# A minibinder against a Nocardioidaceae deaminase-reductase domain protein

The target was a Nocardioidaceae protein containing a bacterial bifunctional deaminase-reductase C-terminal domain, and the sequence used may cover only one domain.

Target sequence: MTKAWDGLVYIGTSVDGQVARPDGSLDWLLSRGEAAGDAGYSTFMERVDVILMGRATYEVVSGFEPWPYAETPVVVLSTTLTDGQDDRVRVVRSLEEASDLFHSMRAGGVYVDGASTIQSCLAAGWVDELTISQVPVLIGAGIPLFRMLPHDVDLVLERSVVLGGGMVQTTYRVQHS

Starting minibinder, 66 residues: MSEKMKELIKEYDDYFKRRLKEEGGISESTYLFLTSQIISAYAVLAALNGDVPADIFGDEFYRPNN

A model of the two together, with the target as the first chain:
Amino acid sequence: MTKAWDGLVYIGTSVDGQVARPDGSLDWLLSRGEAAGDAGYSTFMERVDVILMGRATYEVVSGFEPWPYAETPVVVLSTTLTDGQDDRVRVVRSLEEASDLFHSMRAGGVYVDGASTIQSCLAAGWVDELTISQVPVLIGAGIPLFRMLPHDVDLVLERSVVLGGGMVQTTYRVQHS
Amino acid sequence: MSEKMKELIKEYDDYFKRRLKEEGGISESTYLFLTSQIISAYAVLAALNGDVPADIFGDEFYRPNN
């Protein structure tokens, strides 16, 4: 079945591509993030019909109150999470099941959430658009957004905008071939 | 998820909730933006630290022929 939905990524990094310090501190991002306003997040979320995440992302987000996604459907791709345990999410067991669900929902935009989820989905060809907000800092050591890709992934620049606080937000379309 | 990670998440969330309520603070959309960054970054750390069960979003999606 031809994929009828777009995989959308929205995430901030340092200029050197890190999402966190080795100890998990986000001081470098959060101290500057207020100056960018919402960094276009509300506009991005208007394009999101469903959120896709893995077990790790779910475990982090389940600790937040209130639930940060409001009424947006959330799908967790997991072989280990019990479906029906949490009525805020739907559990699927495979990429094929997730894709079938997105088609049945007539989803246009799927927000692929979480750095590990993003990397795995990019390698699987499920990411169609990347929006990266670069914070004007080099942190040298950290947790990279992209760890190891088996092949180069070609991107086409769609737009780049300057936000407050010296952040640059760039949107790329992923070339699949 | 480690107790250290839970403490950091709570500290950031408590701070941003205070900023959300303050006069001259942050908007709800800015709060949600910052929250999204916390969630995205800490999902990687939780997986790398072994704080969650292994799952199909682990290593199998690094390969192009999955």

The site combined nonpolar target residues, including Ile11, Leu26, Ala56, Val60, Phe64 and Ile143, with polar ones such as Glu34, Asp38, Asp113 and Ser120. The binder laid helix 2 through the middle, with helix 1 alongside, while a loop and helix 3 reached toward target Leu77 and Arg147.

All structures and binding effects here were predicted, and experiments might show otherwise. Each step was compared with the reference, the best design up to that point.

## The far end of helix 2 and its neighbors

Step 1 changed binder Ala47 to Leu, late in helix 2, and came out ahead in the prediction. Alanine had only grazed target Ala56, whereas leucine rested against it, suggesting that the longer side chain filled spare room. Binder helix 3 also gained hydrogen bonds to target Ser116, Ser120 and Arg147, although the preceding loop lost contact with target Arg55. This variant became the reference.

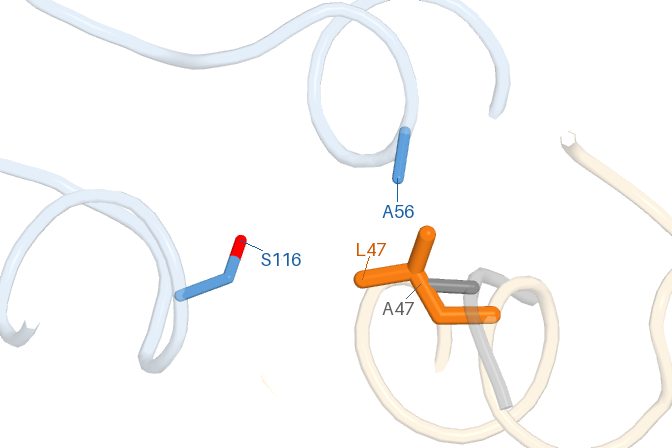
Binder Ala47 to Leu near target Ala56 and Ser116, with the old side chain gray, the new one orange and target residues blue. Dashes in these pictures mark polar contacts in a single prediction; the discussion ignores those that don't recur across predictions.

Step 2 combined Ala43 to Glu in helix 2 with Asp59 to Met in helix 3, and predicted binding was weaker. Glutamate kept alanine's contacts with target Ala56 and Thr57 and added hydrogen bonds to Ala115 and Ser116. Methionine gave up aspartate's hydrogen bond to target Ser116 and found no lasting partner. The cost may have come from that loss or from confining a charge in the interface. Neither mutation was kept.

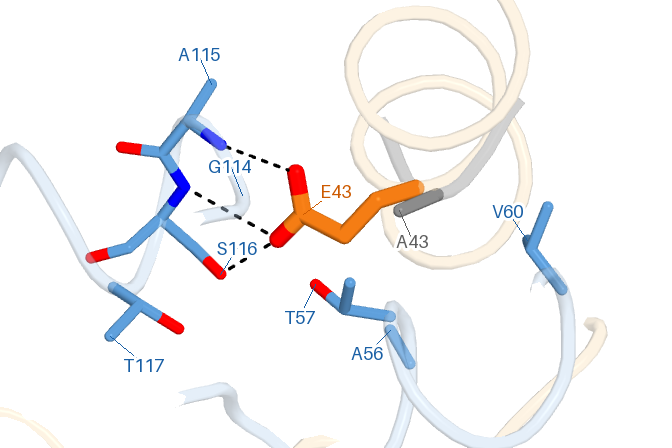
Binder Ala43 to Glu among target Ala56, Thr57, Gly114, Ala115 and Ser116.

In step 3, binder Leu47 to Trp gave a poorer predicted binder. Despite its size, tryptophan made only glancing contact with target Ala56, and binder Asp55 lost its hydrogen bonds to target Thr79 and Thr80. The rigid ring probably fitted badly and disturbed the nearby loop. Moderate bulk seemed to suit this position better than either extreme, and Leu47 stayed.

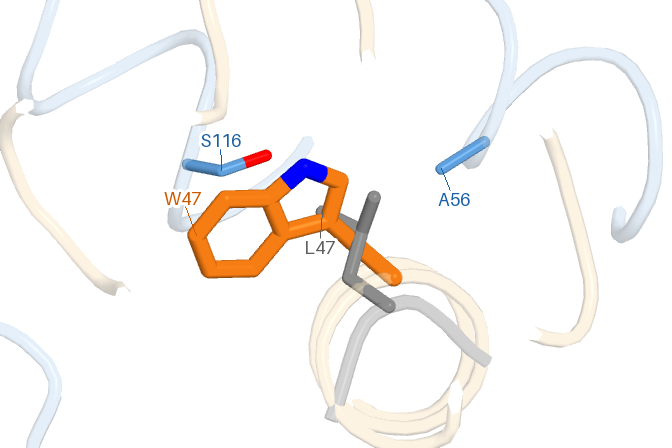
Binder Leu47 to Trp beside target Ala56 and Ser116.

## The near end of helix 2 and its neighbors

Step 4 changed Phe33 to Leu and Leu47 to Ile in helix 2, plus Val52 to Ser in the following loop, and came out far behind in the prediction. The binder could not be placed reliably, so its new contacts were unknown. In the reference, Phe33 had lain against target Tyr10, Asp38, Ala39 and Tyr41, Leu47 against Ala56, and Val52 against Ala56 and Glu59. Losing the aromatic ring or the loop's nonpolar contact could have mattered, but no single mutation could be blamed. All three were dropped.

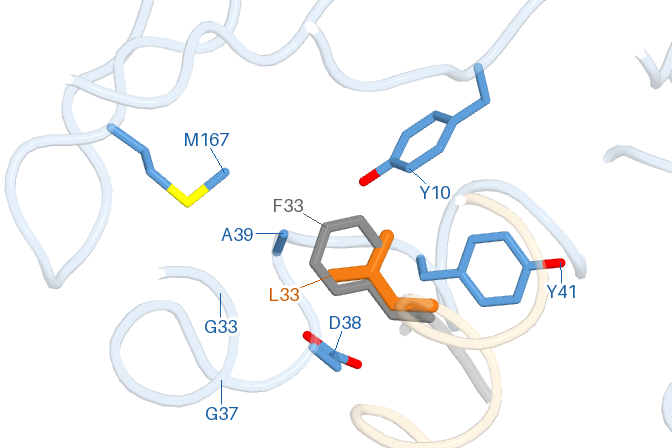
Binder Phe33 to Leu with target Tyr10, Asp38, Ala39 and Tyr41.

Step 5 paired Thr30 to Asn, early in helix 2, with Asp59 to Thr in helix 3, and was inferior by the score. Asparagine traded a hydrogen bond to the backbone of target Asp38 for bonds to Gly33 and Gly37. Binder Thr59 had no steady partner, and helix 3 lost its bonds to target Ser116, Ser120 and Arg147. Both replacements of Asp59 had thus removed the Ser116 bond, hinting that it was useful, though neither was tested alone. The reference was unchanged.

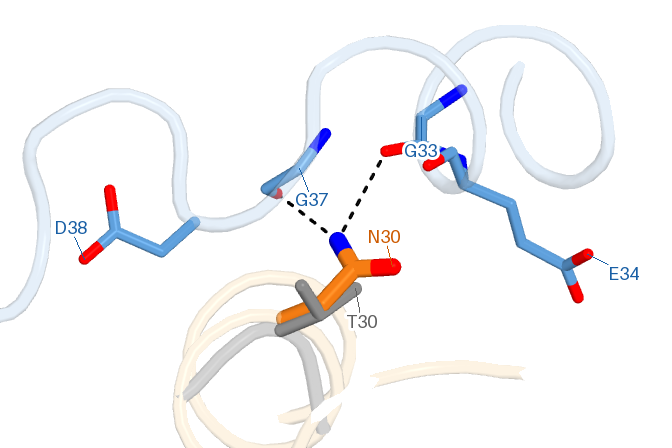
Binder Thr30 to Asn near target Gly33, Glu34, Gly37 and Asp38.

Step 6 brought together Met1 to Asn at the binder's N terminus, Asp13 to Arg in helix 1 and Ser36 to Phe in helix 2, and was predicted to impair binding. Phenylalanine kept serine's contact with target Tyr41 and also reached Pro68, Tyr69 and Tyr111. However, Arg13 lacked aspartate's contact with target Phe64, and Asn1 lost methionine's faint contacts with target Glu59 and Val60. Binder Phe33, Leu34 and Leu48 also lost contacts, so the added ring may have shifted helix 2. The set was discarded.

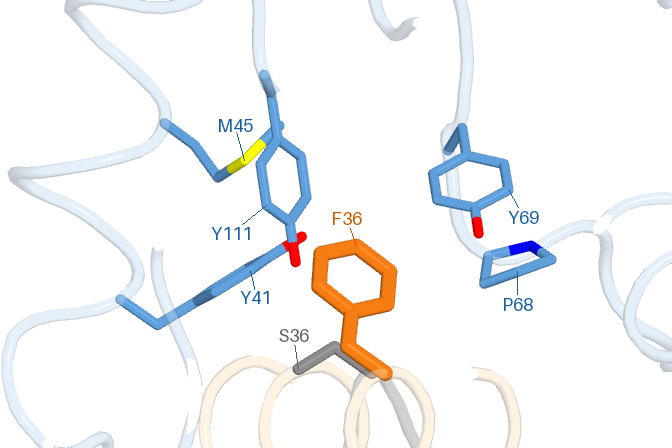
Binder Ser36 to Phe facing target Tyr41, Pro68, Tyr69 and Tyr111.

## The middle of helix 2 and the helix 3 region

Step 7 changed Ser40 to Asp in helix 2 and Phe61 to Leu in helix 3, and predicted binding was stronger. Aspartate settled against target Ile11, which serine had only brushed, but also lay near target Asp113, where like charges would normally repel. Leucine preserved the contact with target Gln119 and the backbone hydrogen bond to Arg147 while losing Met148. These contacts did not clearly explain the gain. Both mutations entered the reference.

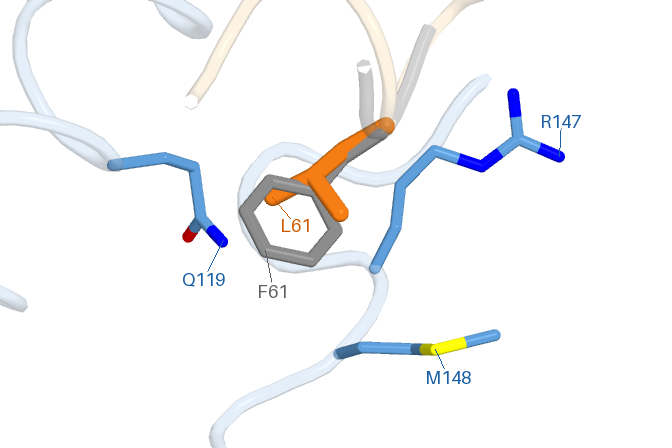
Binder Phe61 to Leu beside target Gln119, Arg147 and Met148.

In step 8, Ile38 to Thr in the middle of helix 2 left predicted binding about the same. Isoleucine had touched target Leu26 and Leu30, while the smaller, more polar threonine reached only Leu26. Binder Tyr15 gained a hydrogen bond to target Glu34, and contacts around binder Ser29 and Thr30 rearranged, perhaps balancing the loss. The reference kept isoleucine.

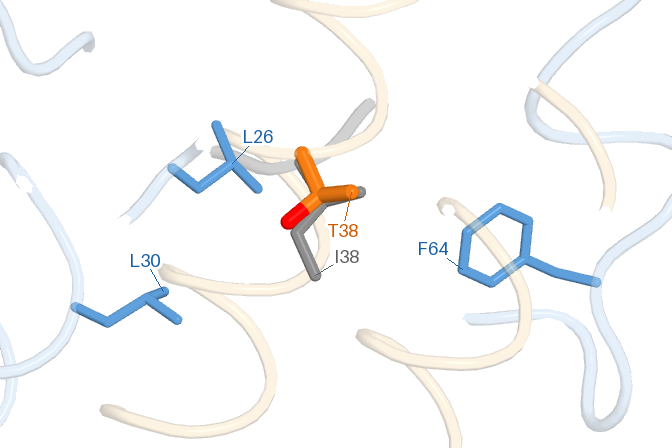
Binder Ile38 to Thr near target Leu26, Leu30 and Phe64.

Step 9 combined Ile38 to Thr and Tyr42 to Leu in helix 2 with Phe57 to Pro at the start of helix 3, giving a better predicted binder. Threonine again touched only target Leu26. Leucine kept tyrosine's contact with target Val60 but lost Leu26 and the hydrogen bond to the Gly24 backbone. Proline exchanged contact with target Ala123 for a light touch on Ser120, while binder Ile9 gained target Val60 and Gly63.

Since Thr38 alone had been neutral, the benefit probably involved the other mutations. A smaller residue at 42 may have let helix 1 settle closer, and proline often suits a helix's first turn. All three were carried forward.

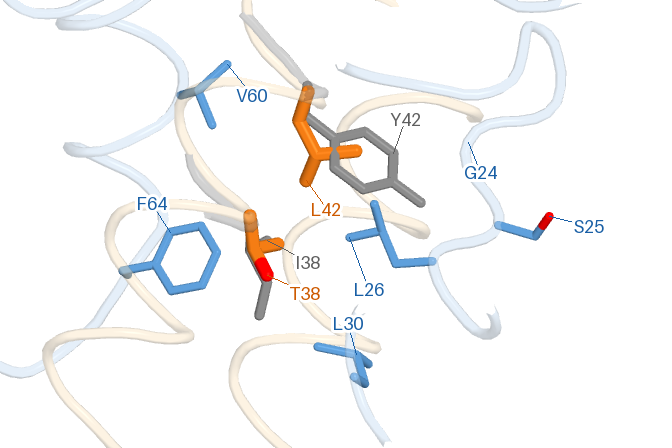
Binder Tyr42 to Leu and Ile38 to Thr with target Gly24, Leu26, Leu30 and Val60.

Step 10 changed Pro53 to Glu in the loop and Leu61 to Tyr in helix 3, and came out level in the prediction. Glutamate lost proline's contact with target Arg55 and formed no salt bridge in return. Tyrosine held on to target Gln119, adding Met148 and a backbone hydrogen bond to Arg147. The effects may have been small or may have cancelled, and neither mutation was adopted.

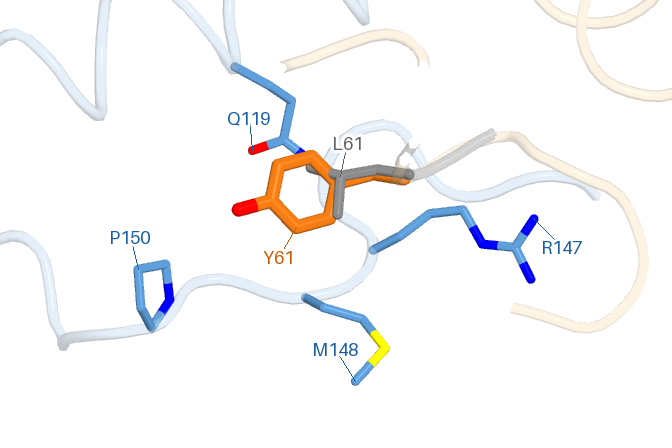
Binder Leu61 to Tyr near target Gln119, Arg147, Met148 and Pro150.

At step 11, Ile39 to Val in helix 2 made no appreciable difference to the score. Valine touched the same target residues, Val60, Val61 and Phe64, so this nonpolar patch apparently did not need isoleucine's extra carbon. Ile39 remained in the reference.

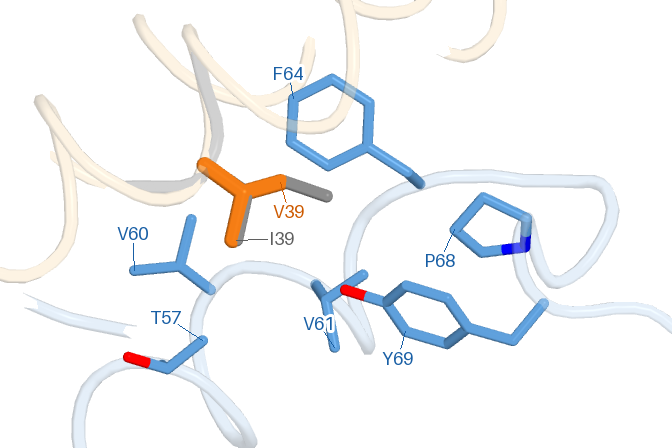
Binder Ile39 to Val among target Val60, Val61 and Phe64.

Step 12 made two mutations in helix 3, Gly58 to Asp and Tyr62 to Phe, and predicted binding was essentially unchanged. Aspartate touched target Gln119 and bonded to Ser120 through its side chain, where glycine had used its backbone. Phenylalanine stayed against target Ala115, Ser116 and Arg147 but lost Gln119, Ile143 and the hydrogen bonds to the Pro144 and Leu145 backbones. Either the tyrosine hydroxyl contributed little or Asp58 compensated for it. The pair was not kept.

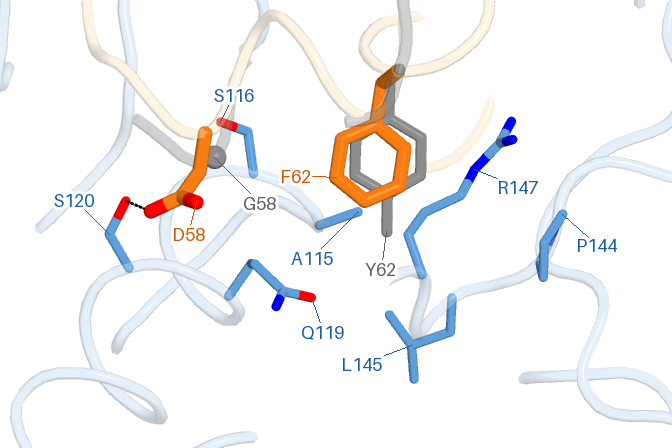
Binder Tyr62 to Phe and Gly58 to Asp with target Ser116, Gln119, Ser120, Pro144, Leu145 and Arg147.

## The later turns of helix 2 and the adjoining loop

Step 13 changed Leu42 to Lys and Leu47 to Tyr in helix 2, with Ile56 to Phe in the loop, and predicted binding was much weaker. Lysine kept target Val60 and bonded to the Gly24 backbone, while binder Tyr12 lost its hydrogen bonds to target Gly24 and Leu26. Tyr47 met target Ser116 instead of Ala56, and Phe56 added target Leu95 and Ser120 to the existing Leu77 contact. Lysine may have displaced Tyr12, and the ring at 47 may have fitted poorly, as tryptophan seemed to. None was retained.

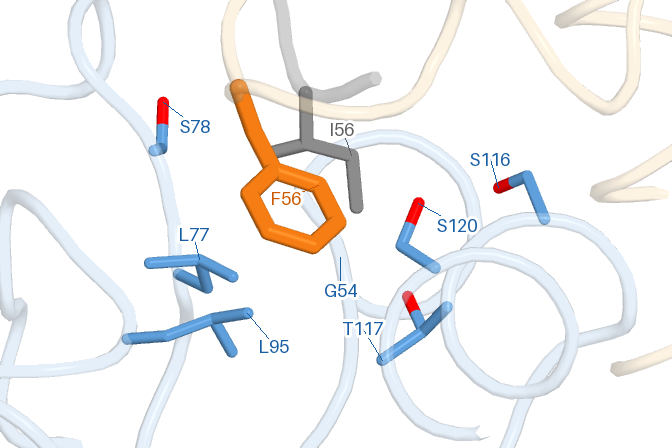
Binder Ile56 to Phe near target Leu77, Leu95 and Ser120.

In step 14, Val44 to Ala in helix 2 was comparable to the reference by the score. Alanine lost target Val19 but still reached Ile143, which binder Leu45 now touched as well. That neighbor may have made up for the smaller side chain. Val44 stayed.

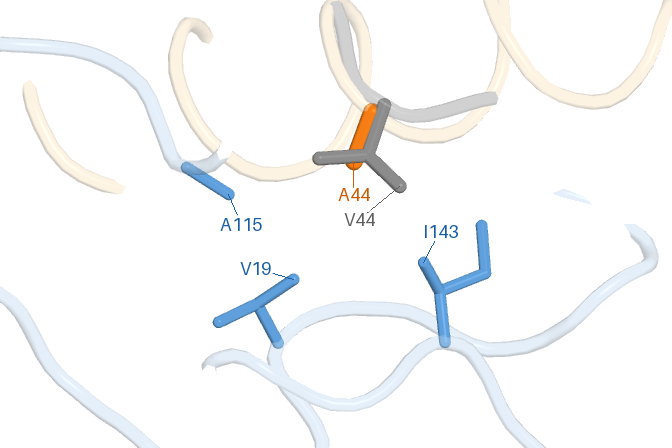
Binder Val44 to Ala beside target Val19, Ala115 and Ile143.

Step 15 changed binder Leu47 to Ile and gave an about equally good predicted binder, leaving the reference as it was. Both isomers rested against target Ala56, consistent with a preference for medium aliphatic side chains. This also suggested that the large drop in step 4 involved the mutations at binder positions 33 or 52.

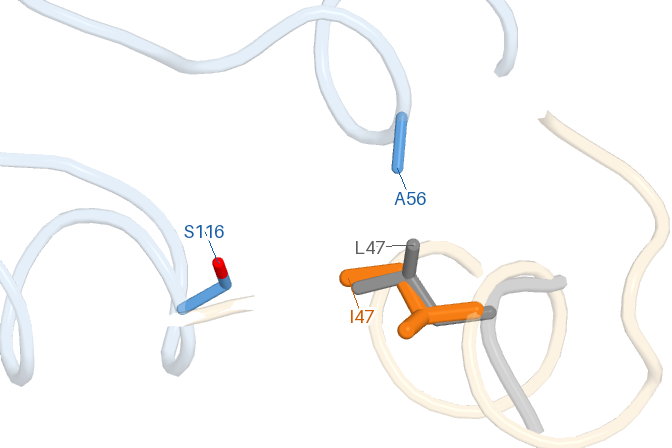
Binder Leu47 to Ile with target Ala56 and Ser116.

## Helix 1 and the target's first strand

Step 16 paired Ile9 to Met in helix 1 with Gln37 to Asp in helix 2, and came out behind in the prediction. Methionine kept target Val60 but lost Gly63 and Phe64. Aspartate preserved the hydrogen bond to the backbone of target Gly12 but no longer touched Ile11. Looser helix 1 contact or a new charge in a largely nonpolar spot could have accounted for the result. Both mutations were dropped.

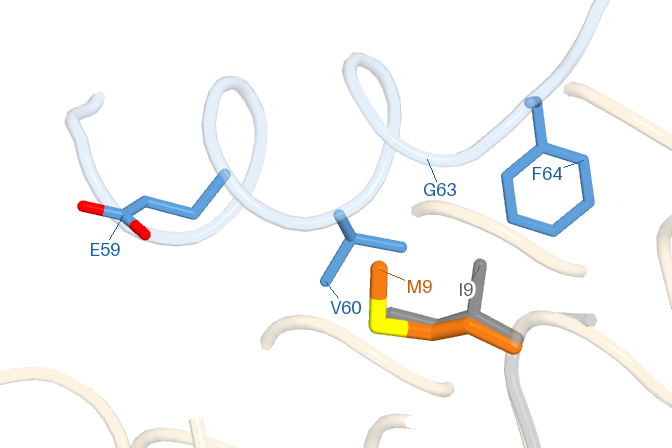
Binder Ile9 to Met near target Glu59, Val60, Gly63 and Phe64.

## The whole interface

The best design came from step 9 and was a far better predicted binder than the start, with a confidently modelled interface. It carried Ile38 to Thr, Ser40 to Asp, Tyr42 to Leu, Ala47 to Leu, Phe57 to Pro and Phe61 to Leu.

Final sequence: MSEKMKELIKEYDDYFKRRLKEEGGISESTYLFLTSQTIDALAVLALLNGDVPADIPGDELYRPNN

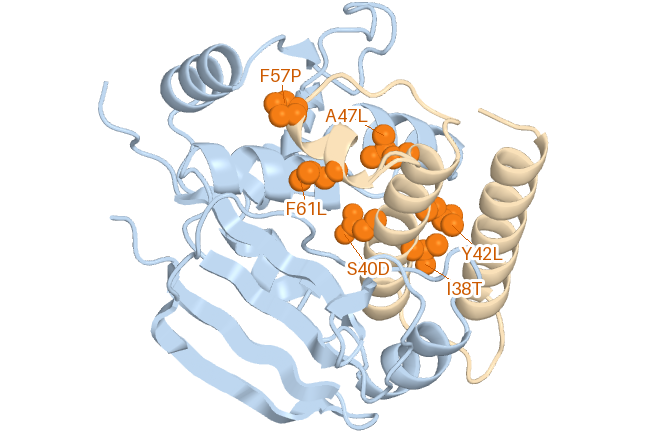
The final complex, with the target pale blue, the binder pale orange and side chains that differ from the start as orange spheres.

The predictions favored a largely nonpolar helix 2 with moderately sized side chains. The clearest evidence was at binder position 47, where Leu or Ile suited target Ala56. Ile or Val served at 39, Val or Ala at 44, and Ile or Thr at 38. Binder Asp40 with Leu61, and Leu42 with Pro57 and Thr38, were favored only as groups.

Less directly, the predictions supported keeping an aromatic Phe33 against target Tyr10 and Tyr41, a small Ala43 against target Ala56 and Thr57, and aliphatic Ile9 and Val52. The favored design also held hydrogen bonds from binder Tyr12 and Gln37 to the target backbone, from binder Asp55 to the target's Ser78 to Thr80 loop, and from binder Asp59 to target Ser116.

The predictions disfavored tryptophan at binder position 47, along with combinations that put tyrosine there, placed phenylalanine at 36, removed Asp59 or introduced charge at 37, 42 or 43. Larger side chains often reached more of the target in designs that lost contacts elsewhere, so the predictions favored filling space modestly while preserving the surrounding hydrogen bonds.